# Mutating a nanobody against a bacterial thioredoxin domain-containing protein

The target is a bacterial thioredoxin domain-containing protein.

Target sequence: MKVIKINSLWCPACLIMNNLLDKVKDKYALDIIDYDYDEDHEKIKIYNIGKILPVIIFLDNNNKEIKRIIGELKIKELTKILDNLERGF

Starting nanobody, numbered sequentially rather than by an antibody scheme: QVQLVESGGGSVQPGESLRLSCQASGRLSSLTTTAWYRQAPGKQRELVARIGSRGSTDYGDSAWGRFTISRDNTRNTVYLQMTSLNVEDTAVYYCNGESFSPRRSTRPDDYWGRGTQVTVSS

Folding the sequences together gives this model.
């Protein structure tokens, strides 16, 4: 499952979500691209990112957005979303 | 890996139009985004237009509603339609694409063409 993650270095919620995604990425076979909200500002305009970070975008095999998470979640919330996305394939 | 090859550049007079093409050697659908950049002599490379795999677009300030990016996955080609050209549009135009890395790198793979020259002169 392809994942685009937009985060920042001075973003506590981003650190929390990075740790959660690291714990589950092998189980769900997540391929993750990281963009920095500030350094990659021009490149991420296409994804229409607001002010709240992190933004985590799940893509299908045709690079179509199928889910977007904004901000931090708890591990149970994240795994529920991932289980649902996996079954939707 | 993807190779990108630009064509359609040339010399035109102010007010004329050009259409640039960027042919991908691999599947264009493997790229999450594609873009046109340009670099004039003595200036930094700047974004002209970007298009996502599903058709969303973003334009640089230099495009000013004069340029249109489009994508044809069937032909593995990205286009830049340029109208109302002026001398300040003289530059080398580069095709760019980004994709997921085949290794577990968190940076996208980045592909660039060799560029095509556009010259606008009276």
């Amino acid at each position: 499952m392809k994942v685009i993650k937009i985060n920042s270095l001075w973003c506590p919620a981003c650190l929390i979500m990075n740790n959660l995604l690291d714990k589950v990425k092998d189980k769900y076979a997540l391929d993750i691209i990281d963009y920095d909200y500030d350094e990659d500002h021009e490149k991420i305009k296409i994804y229409n990112i607001g002010k709240i970070l992190p933004v985590i975008i799940f893509l299908d095999n045709n690079n179509k957005e199928i889910k977007r998470i904004i901000g931090e979640l708890k591990i149970k919330e994240l795994t529920k979303i991932l289980d649902n996305l996996e079954r939707g394939f | 890996q993807v190779q990108l090859v630009e064509s359609g550049g040339g010399s035109v007079q102010p007010g004329e139009s050009l259409r640039l093409s960027c042919q991908a050697s691999g599947r264009l659908s493997s790229l999450t985004t594609t873009a046109w950049y340009r670099q004039a002599p003595g200036k930094q490379r700047e974004l002209v237009a970007r298009i996502g795999s599903r058709g969303s677009t973003d334009y640089g300030d230099s495009a000013w509603g004069r340029f249109t990016i489009s994508r044809d996955n069937t032909r593995n080609t990205v286009y830049l339609q340029m109208t109302s050209l002026n001398v300040e549009d003289t530059a080398v135009y580069y095709c760019n694409g980004e994709s997921f890395s085949p290794r577990r790198s968190t940076r996208p793979d980045d592909y660039w063409g060799r560029g095509t020259q556009v010259t606008v002169s009276s």

All structures and binding outcomes here are predictions, not measurements.

## Threonine 57 to valine, threonine 106 to serine

Versus the starting nanobody, this variant is predicted to bind more strongly, and it becomes the current lead. Position 57 in CDR2 only grazes target Ile46 either way, and position 106 in CDR3 keeps its backbone hydrogen bond to target Asp34. Binder Arg50 gains a salt bridge to target Glu42, which may explain the improvement.

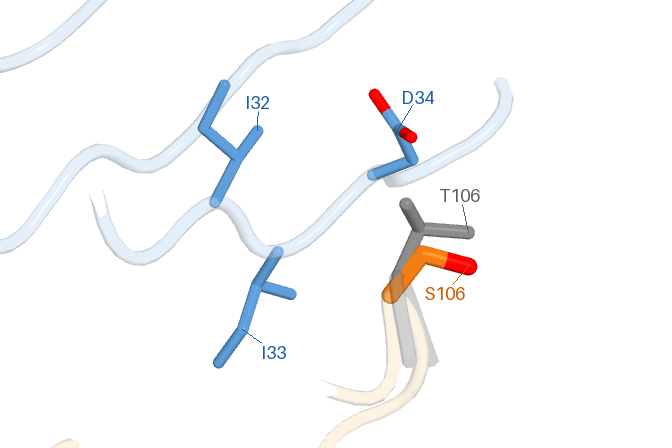
Threonine 106 to serine beside target Ile32, Ile33 and Asp34, with the old side chain gray, the new one orange and the target blue. In every panel, a dashed line is a polar contact in that particular model; a bond that most other predictions lack is treated as absent in the text.

## Serine 106 to phenylalanine, arginine 107 to glutamate

The prediction comes out far worse than for the current lead, with no reliable pose. In the lead, CDR3's Ser106 lies against target Asp34, and Arg107 forms a salt bridge with target Asp40. A bulky ring could crowd the first contact, while glutamate could repel both aspartates.

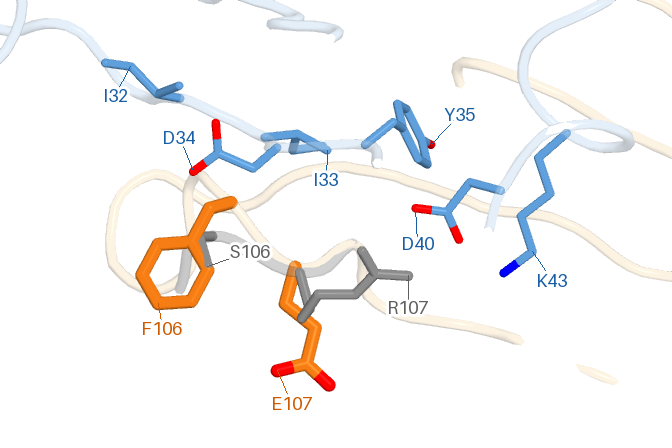
Serine 106 to phenylalanine and arginine 107 to glutamate, overlaid on the earlier pose near target Asp34 and Asp40.

## Leucine 31 to aspartate, phenylalanine 100 to leucine

Following these mutations, the modelled complex is less stable. CDR3's Phe100 covers target Lys2, Val3, Asp31, Ile33 and Leu59, whereas leucine reaches only Asp31 and Ile33, suggesting it underfills this patch. In CDR1, position 31 loses its faint contact with target Asn63, and the whole pose shifts.

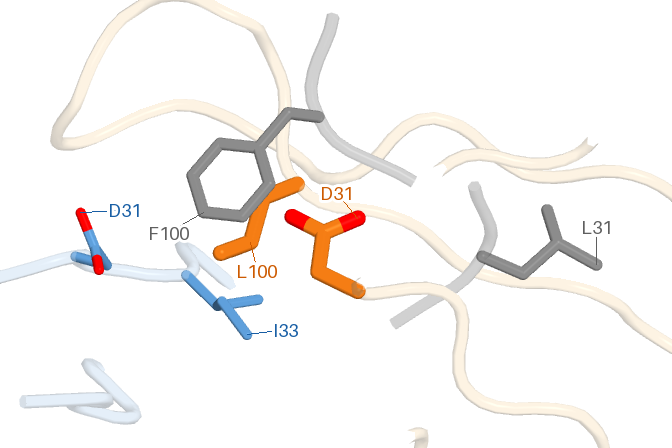
Phenylalanine 100 to leucine and leucine 31 to aspartate, with the old binder overlaid on the new pose by target Asp31 and Ile33.

## Valine 57 to threonine, aspartate 58 to valine

This variant is predicted to be the stronger binder and takes over as the current lead. The restored Thr57 makes no lasting contact. Its CDR2 neighbor Asp58 touched only target Lys45, while valine also reaches Ile46, so nonpolar packing on this helix plausibly helps.

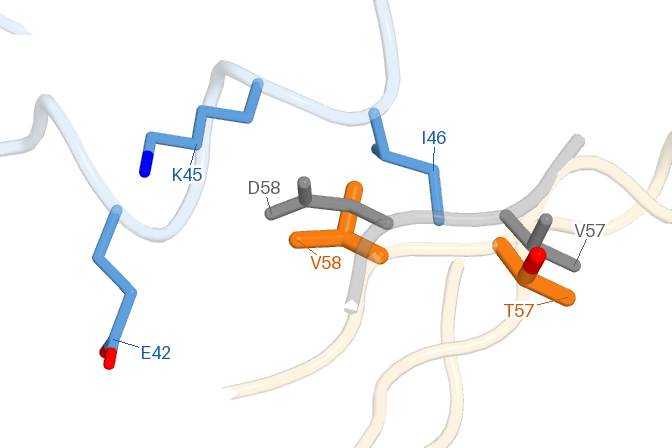
Aspartate 58 to valine and valine 57 to threonine, beside target Glu42, Lys45 and Ile46.

## Serine 53 to threonine, arginine 104 to isoleucine

The computed result is worse than the current lead's. Threonine preserves CDR2's hydrogen bond to the backbone of target Asn63. Isoleucine, however, gives up everything CDR3's Arg104 offered, including a salt bridge to target Asp31 and a hydrogen bond to Leu30's backbone, making it the likelier cause.

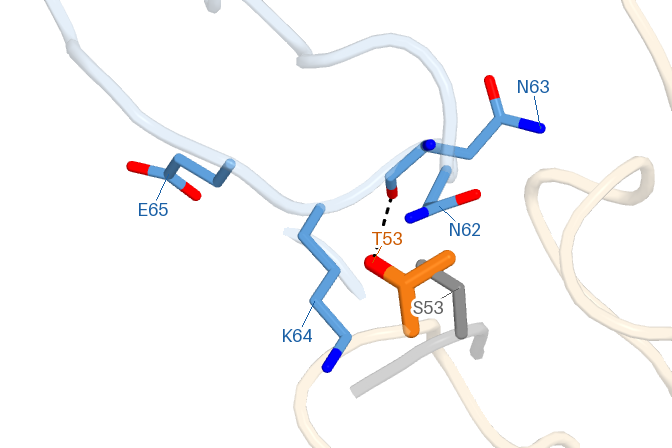
Serine 53 to threonine, beside target Asn62, Asn63 and Lys64.

## Arginine 54 to glutamine, glutamate 98 to leucine

With these mutations, the predicted complex is much less stable and has no convincing pose. CDR2's Arg54 only brushed target Glu65, but CDR3's Glu98 made a hydrogen bond to target Tyr35 and a salt bridge to Lys43. Leucine can form neither, which probably matters more.

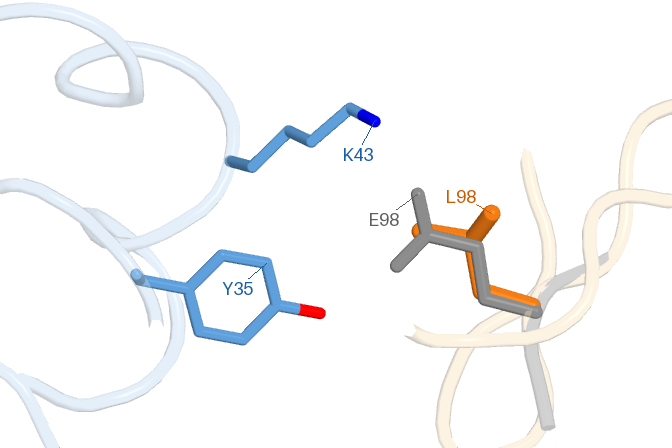
Glutamate 98 to leucine, overlaid on the earlier pose near target Tyr35 and Lys43.

## Valine 58 to aspartate, proline 102 to glycine

Versus the current lead, this variant is expected to bind more weakly. Aspartate again fails to reach target Ile46. Gly102 adds a backbone hydrogen bond to target Asp31, but may loosen CDR3, where Arg104 loses its bonds to target Leu30 and Asp31. Framework Tyr37 also loses its hydrogen bond to target Glu42.

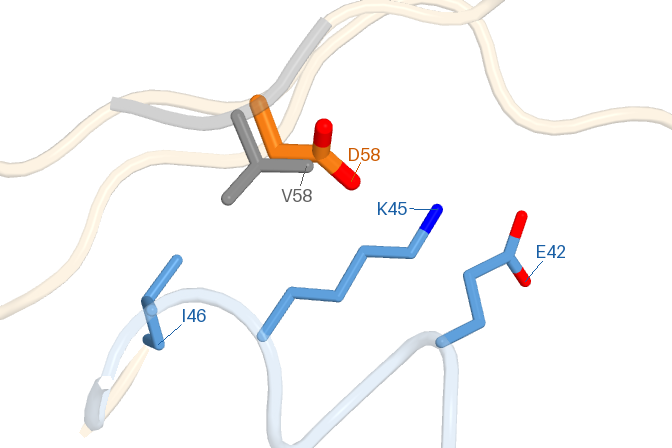
Valine 58 to aspartate, beside target Glu42, Lys45 and Ile46.

## Arginine 54 to alanine

This single mutation improves the prediction, giving a new current lead. Arginine skimmed target Glu65 and alanine skims Lys64, so direct contacts explain little. Removing a positive charge near that lysine may help. Elsewhere, binder Asp110 gains a salt bridge to target Lys43, while Arg104 loses its own to target Asp31.

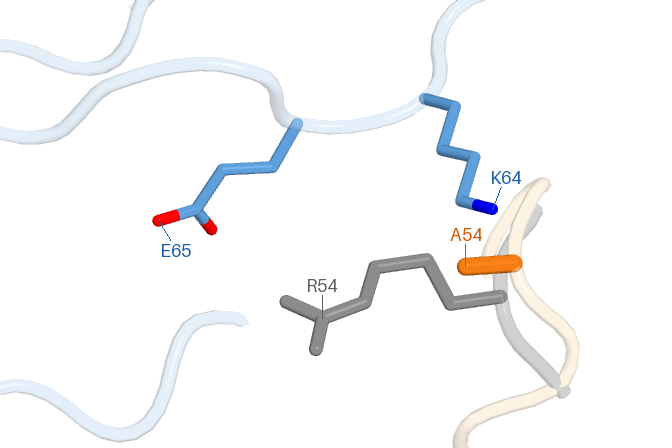
Arginine 54 to alanine, beside target Lys64 and Glu65.

## Serine 53 to arginine, aspartate 110 to alanine

After these mutations, the modelled complex is far less stable, and its pose is uncertain. Ser53 sat against target Asn63, where arginine may be too large. Alanine also removes the salt bridge from CDR3's Asp110 to target Lys43. Either change could be responsible.

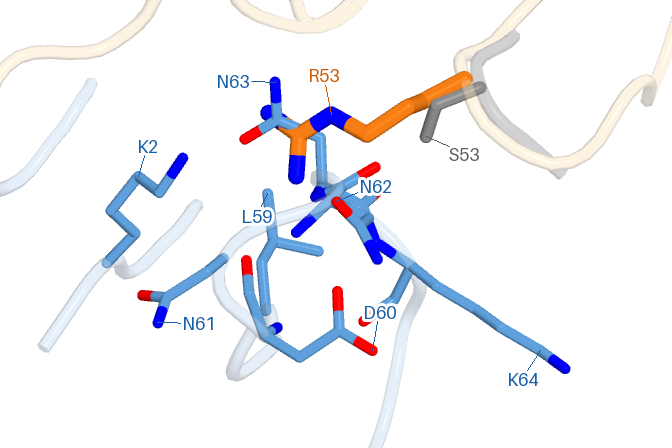
Serine 53 to arginine, overlaid on the earlier pose near target Asn62, Asn63 and Lys64.

## Arginine 50 to phenylalanine, serine 56 to isoleucine

This CDR2 variant is predicted to bind much more weakly than the current lead. Ile56 makes fuller contact with target Ile46 than serine did, but Phe50 cannot replace arginine's salt bridge to target Glu42. Framework Tyr37 and Leu47 also lose Glu42, and Val58 loses Ile46, suggesting a wider disruption along this helix.

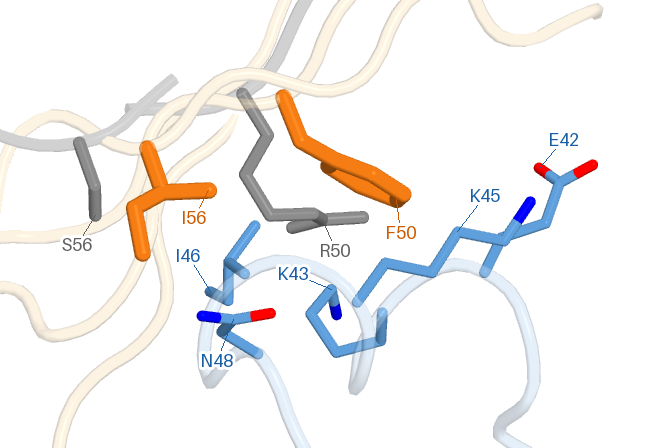
Arginine 50 to phenylalanine and serine 56 to isoleucine, beside target Glu42, Lys43 and Ile46.

## Leucine 31 to threonine, serine 53 to threonine

The prediction is far worse, with no dependable pose. In the current lead, both binder positions hydrogen bond to target Asn63, Leu31 through the backbone. Thr53 kept its bond in an earlier variant, so the trouble may be Thr31, or two branched side chains near one target loop.

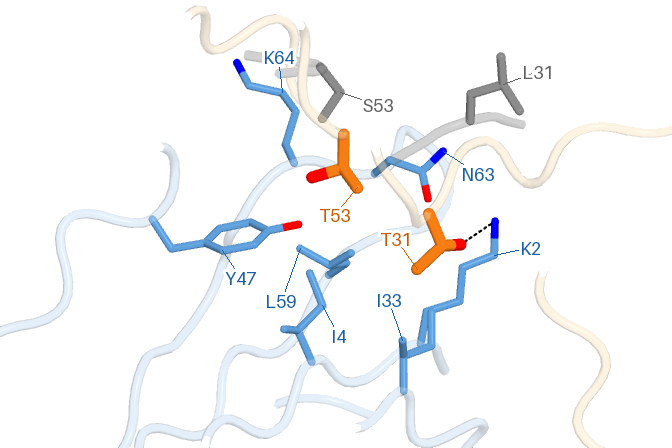
Serine 53 to threonine and leucine 31 to threonine, with target Leu59, Asn63 and Lys64.

## Arginine 107 to serine

Following this mutation, the complex is predicted to be about as stable, and the current lead stays. Serine loses the salt bridge to target Asp40 but also removes a positive charge close to target Lys43. The two effects may roughly cancel.

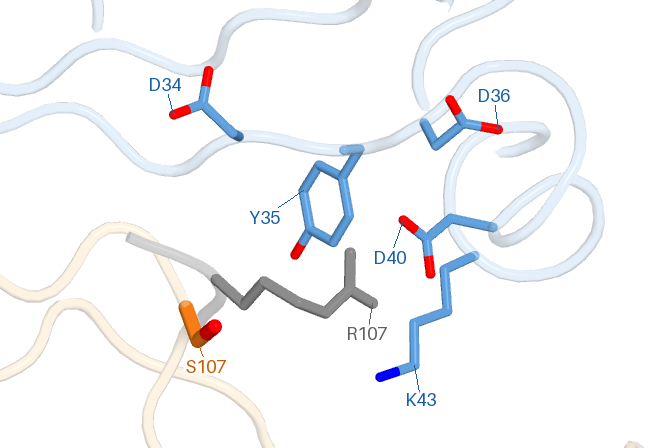
Arginine 107 to serine, beside target Asp34, Asp40 and Lys43.

## Arginine 104 to lysine, serine 105 to proline

Versus the current lead, this variant is the weaker binder in the model. Arg104 touched target Ala29 and paired backbones with Ile32, while Ser105 hydrogen bonded to target Asp34. Neither replacement holds a contact, and although binder Ser106 picks up a bond to Asp34, Arg107 loses target Asp40. Proline may be reshaping CDR3.

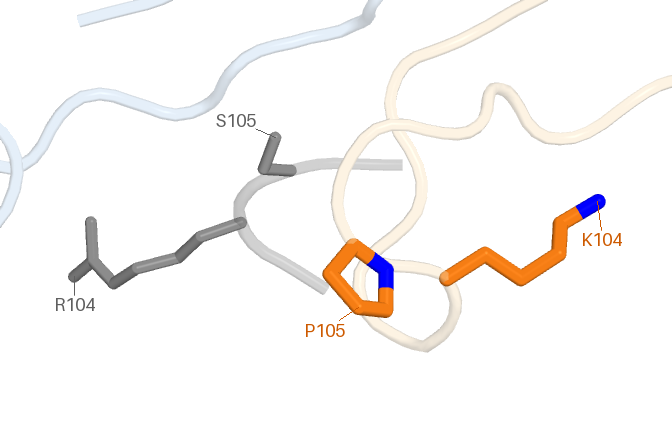
Arginine 104 to lysine and serine 105 to proline, with the old binder overlaid on the new pose and no target residue close enough to draw.

## Glutamate 98 to glutamine, serine 106 to alanine

The computed outcome is much worse, and no pose is trustworthy. Ser106 bonded to target Ile32 and Asp34 through its backbone, which alanine could in principle still do. Glutamine keeps Glu98's shape but not its charge, so the lost salt bridge to target Lys43 is the stronger suspect.

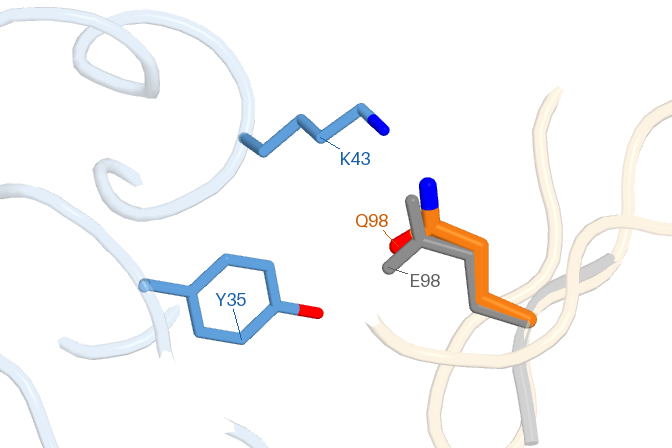
Glutamate 98 to glutamine, overlaid on the earlier pose near target Tyr35 and Lys43.

## Phenylalanine 100 to threonine

With this mutation alone, the predicted complex is far less stable and lacks a credible pose. In the current lead, Phe100 spans target Lys2, Val3, Ile4, Asp31, Ile32, Ile33 and Leu59. Threonine is presumably too small to cover this largely nonpolar strand surface.

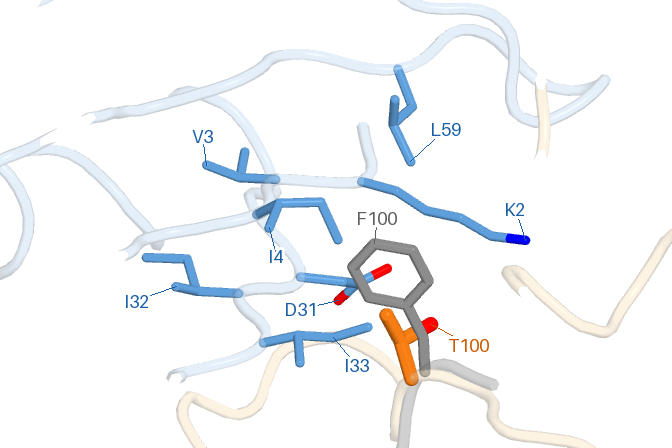
Phenylalanine 100 to threonine, with target Val3, Ile4, Ile33 and Leu59.

## Phenylalanine 100 to asparagine

This variant is predicted to bind far more weakly than the current lead, again without a settled pose. A small polar amide seems a poor substitute for the ring against target Ile4, Ile33 and Leu59. Together with leucine and threonine, it suggests the site needs a large hydrophobic group.

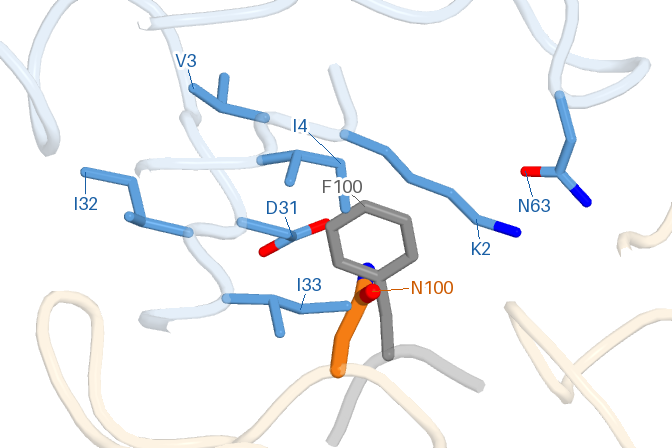
Phenylalanine 100 to asparagine, with target Val3, Ile4 and Ile33.

## Leucine 31 to serine, arginine 107 to serine

The prediction falls far below the current lead's, leaving the pose unresolved. Ser107 alone made little difference despite losing target Asp40, which points to Ser31 or the combination. Leu31's hydrogen bond to target Asn63 uses the backbone, so its side chain may matter indirectly, by shaping CDR1.

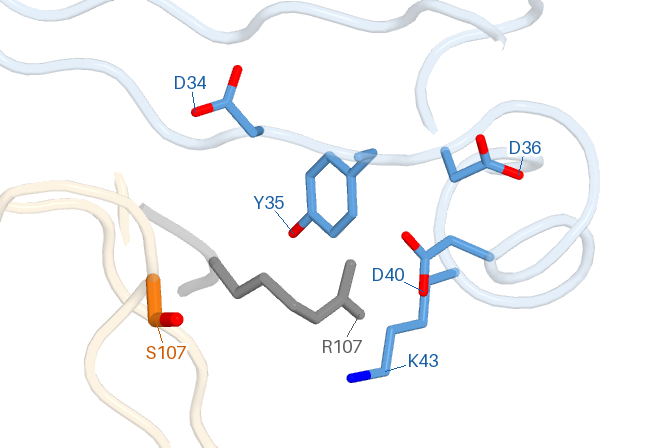
Arginine 107 to serine, overlaid on the earlier pose near target Asp34, Asp40 and Lys43.

## Leucine 31 to tyrosine, aspartate 110 to glutamate

Following these mutations, the modelled complex is more stable, and the variant becomes the current lead. Glu110 keeps the salt bridge to target Lys43, while Tyr31 only grazes target Asn63, without leucine's backbone bond. These contacts do not explain the gain, though glutamate's longer reach or tyrosine's bulk could contribute.

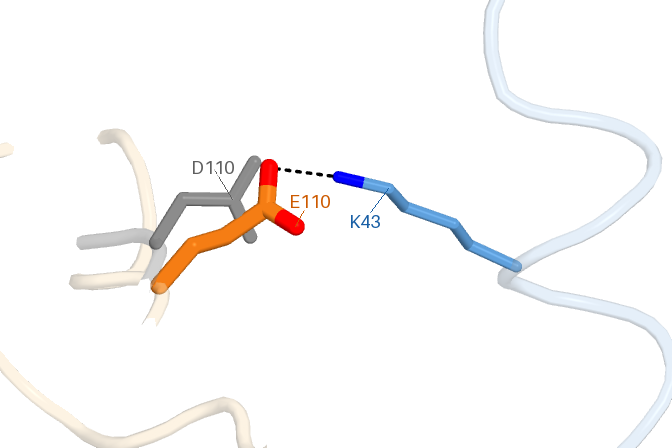
Aspartate 110 to glutamate, beside target Lys43.

## What this target wants

That last variant is the best overall, with a confidently modelled interface and far better predicted binding than the start. It carries leucine 31 to tyrosine, arginine 54 to alanine, aspartate 58 to valine, threonine 106 to serine and aspartate 110 to glutamate.

Final nanobody: QVQLVESGGGSVQPGESLRLSCQASGRLSSYTTTAWYRQAPGKQRELVARIGSAGSTVYGDSAWGRFTISRDNTRNTVYLQMTSLNVEDTAVYYCNGESFSPRRSSRPDEYWGRGTQVTVSS

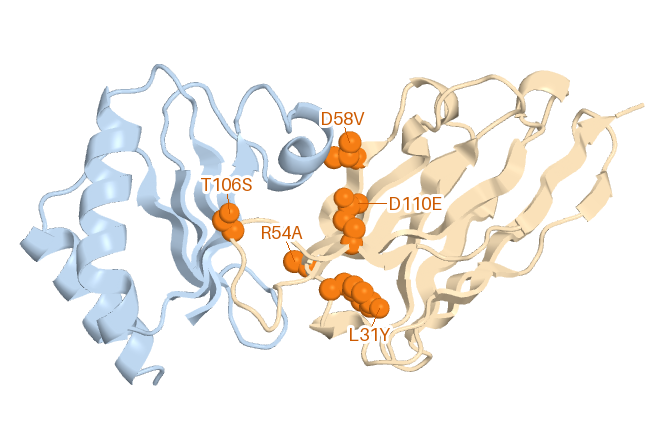
The final complex, with the target pale blue, the binder pale orange and the side chains that differ from the start as orange spheres.

The predictions most clearly favor a large hydrophobic side chain, here phenylalanine, at binder position 100, over the target strands around Val3, Ile33 and Leu59. On the target's helix, they favor acidic binder residues at 98 and 110 facing Lys43, arginine at 50 facing Glu42, and valine at 58 against Ile46. They also favor keeping the binder's Arg104, Ser105 and Ser106 along the strand leading to target Asp34, while Arg107 appears replaceable by serine. Near target Asn63, the preferred binder has serine at 53, alanine at 54 and a bulky residue at 31.

The changes to avoid are shrinking Phe100, removing the charges at 50, 98 or 110, putting small polar residues at 31, and crowding 53 or 106. Of these, only the Phe100 warning rests on single mutations; the others are inferred from pairs.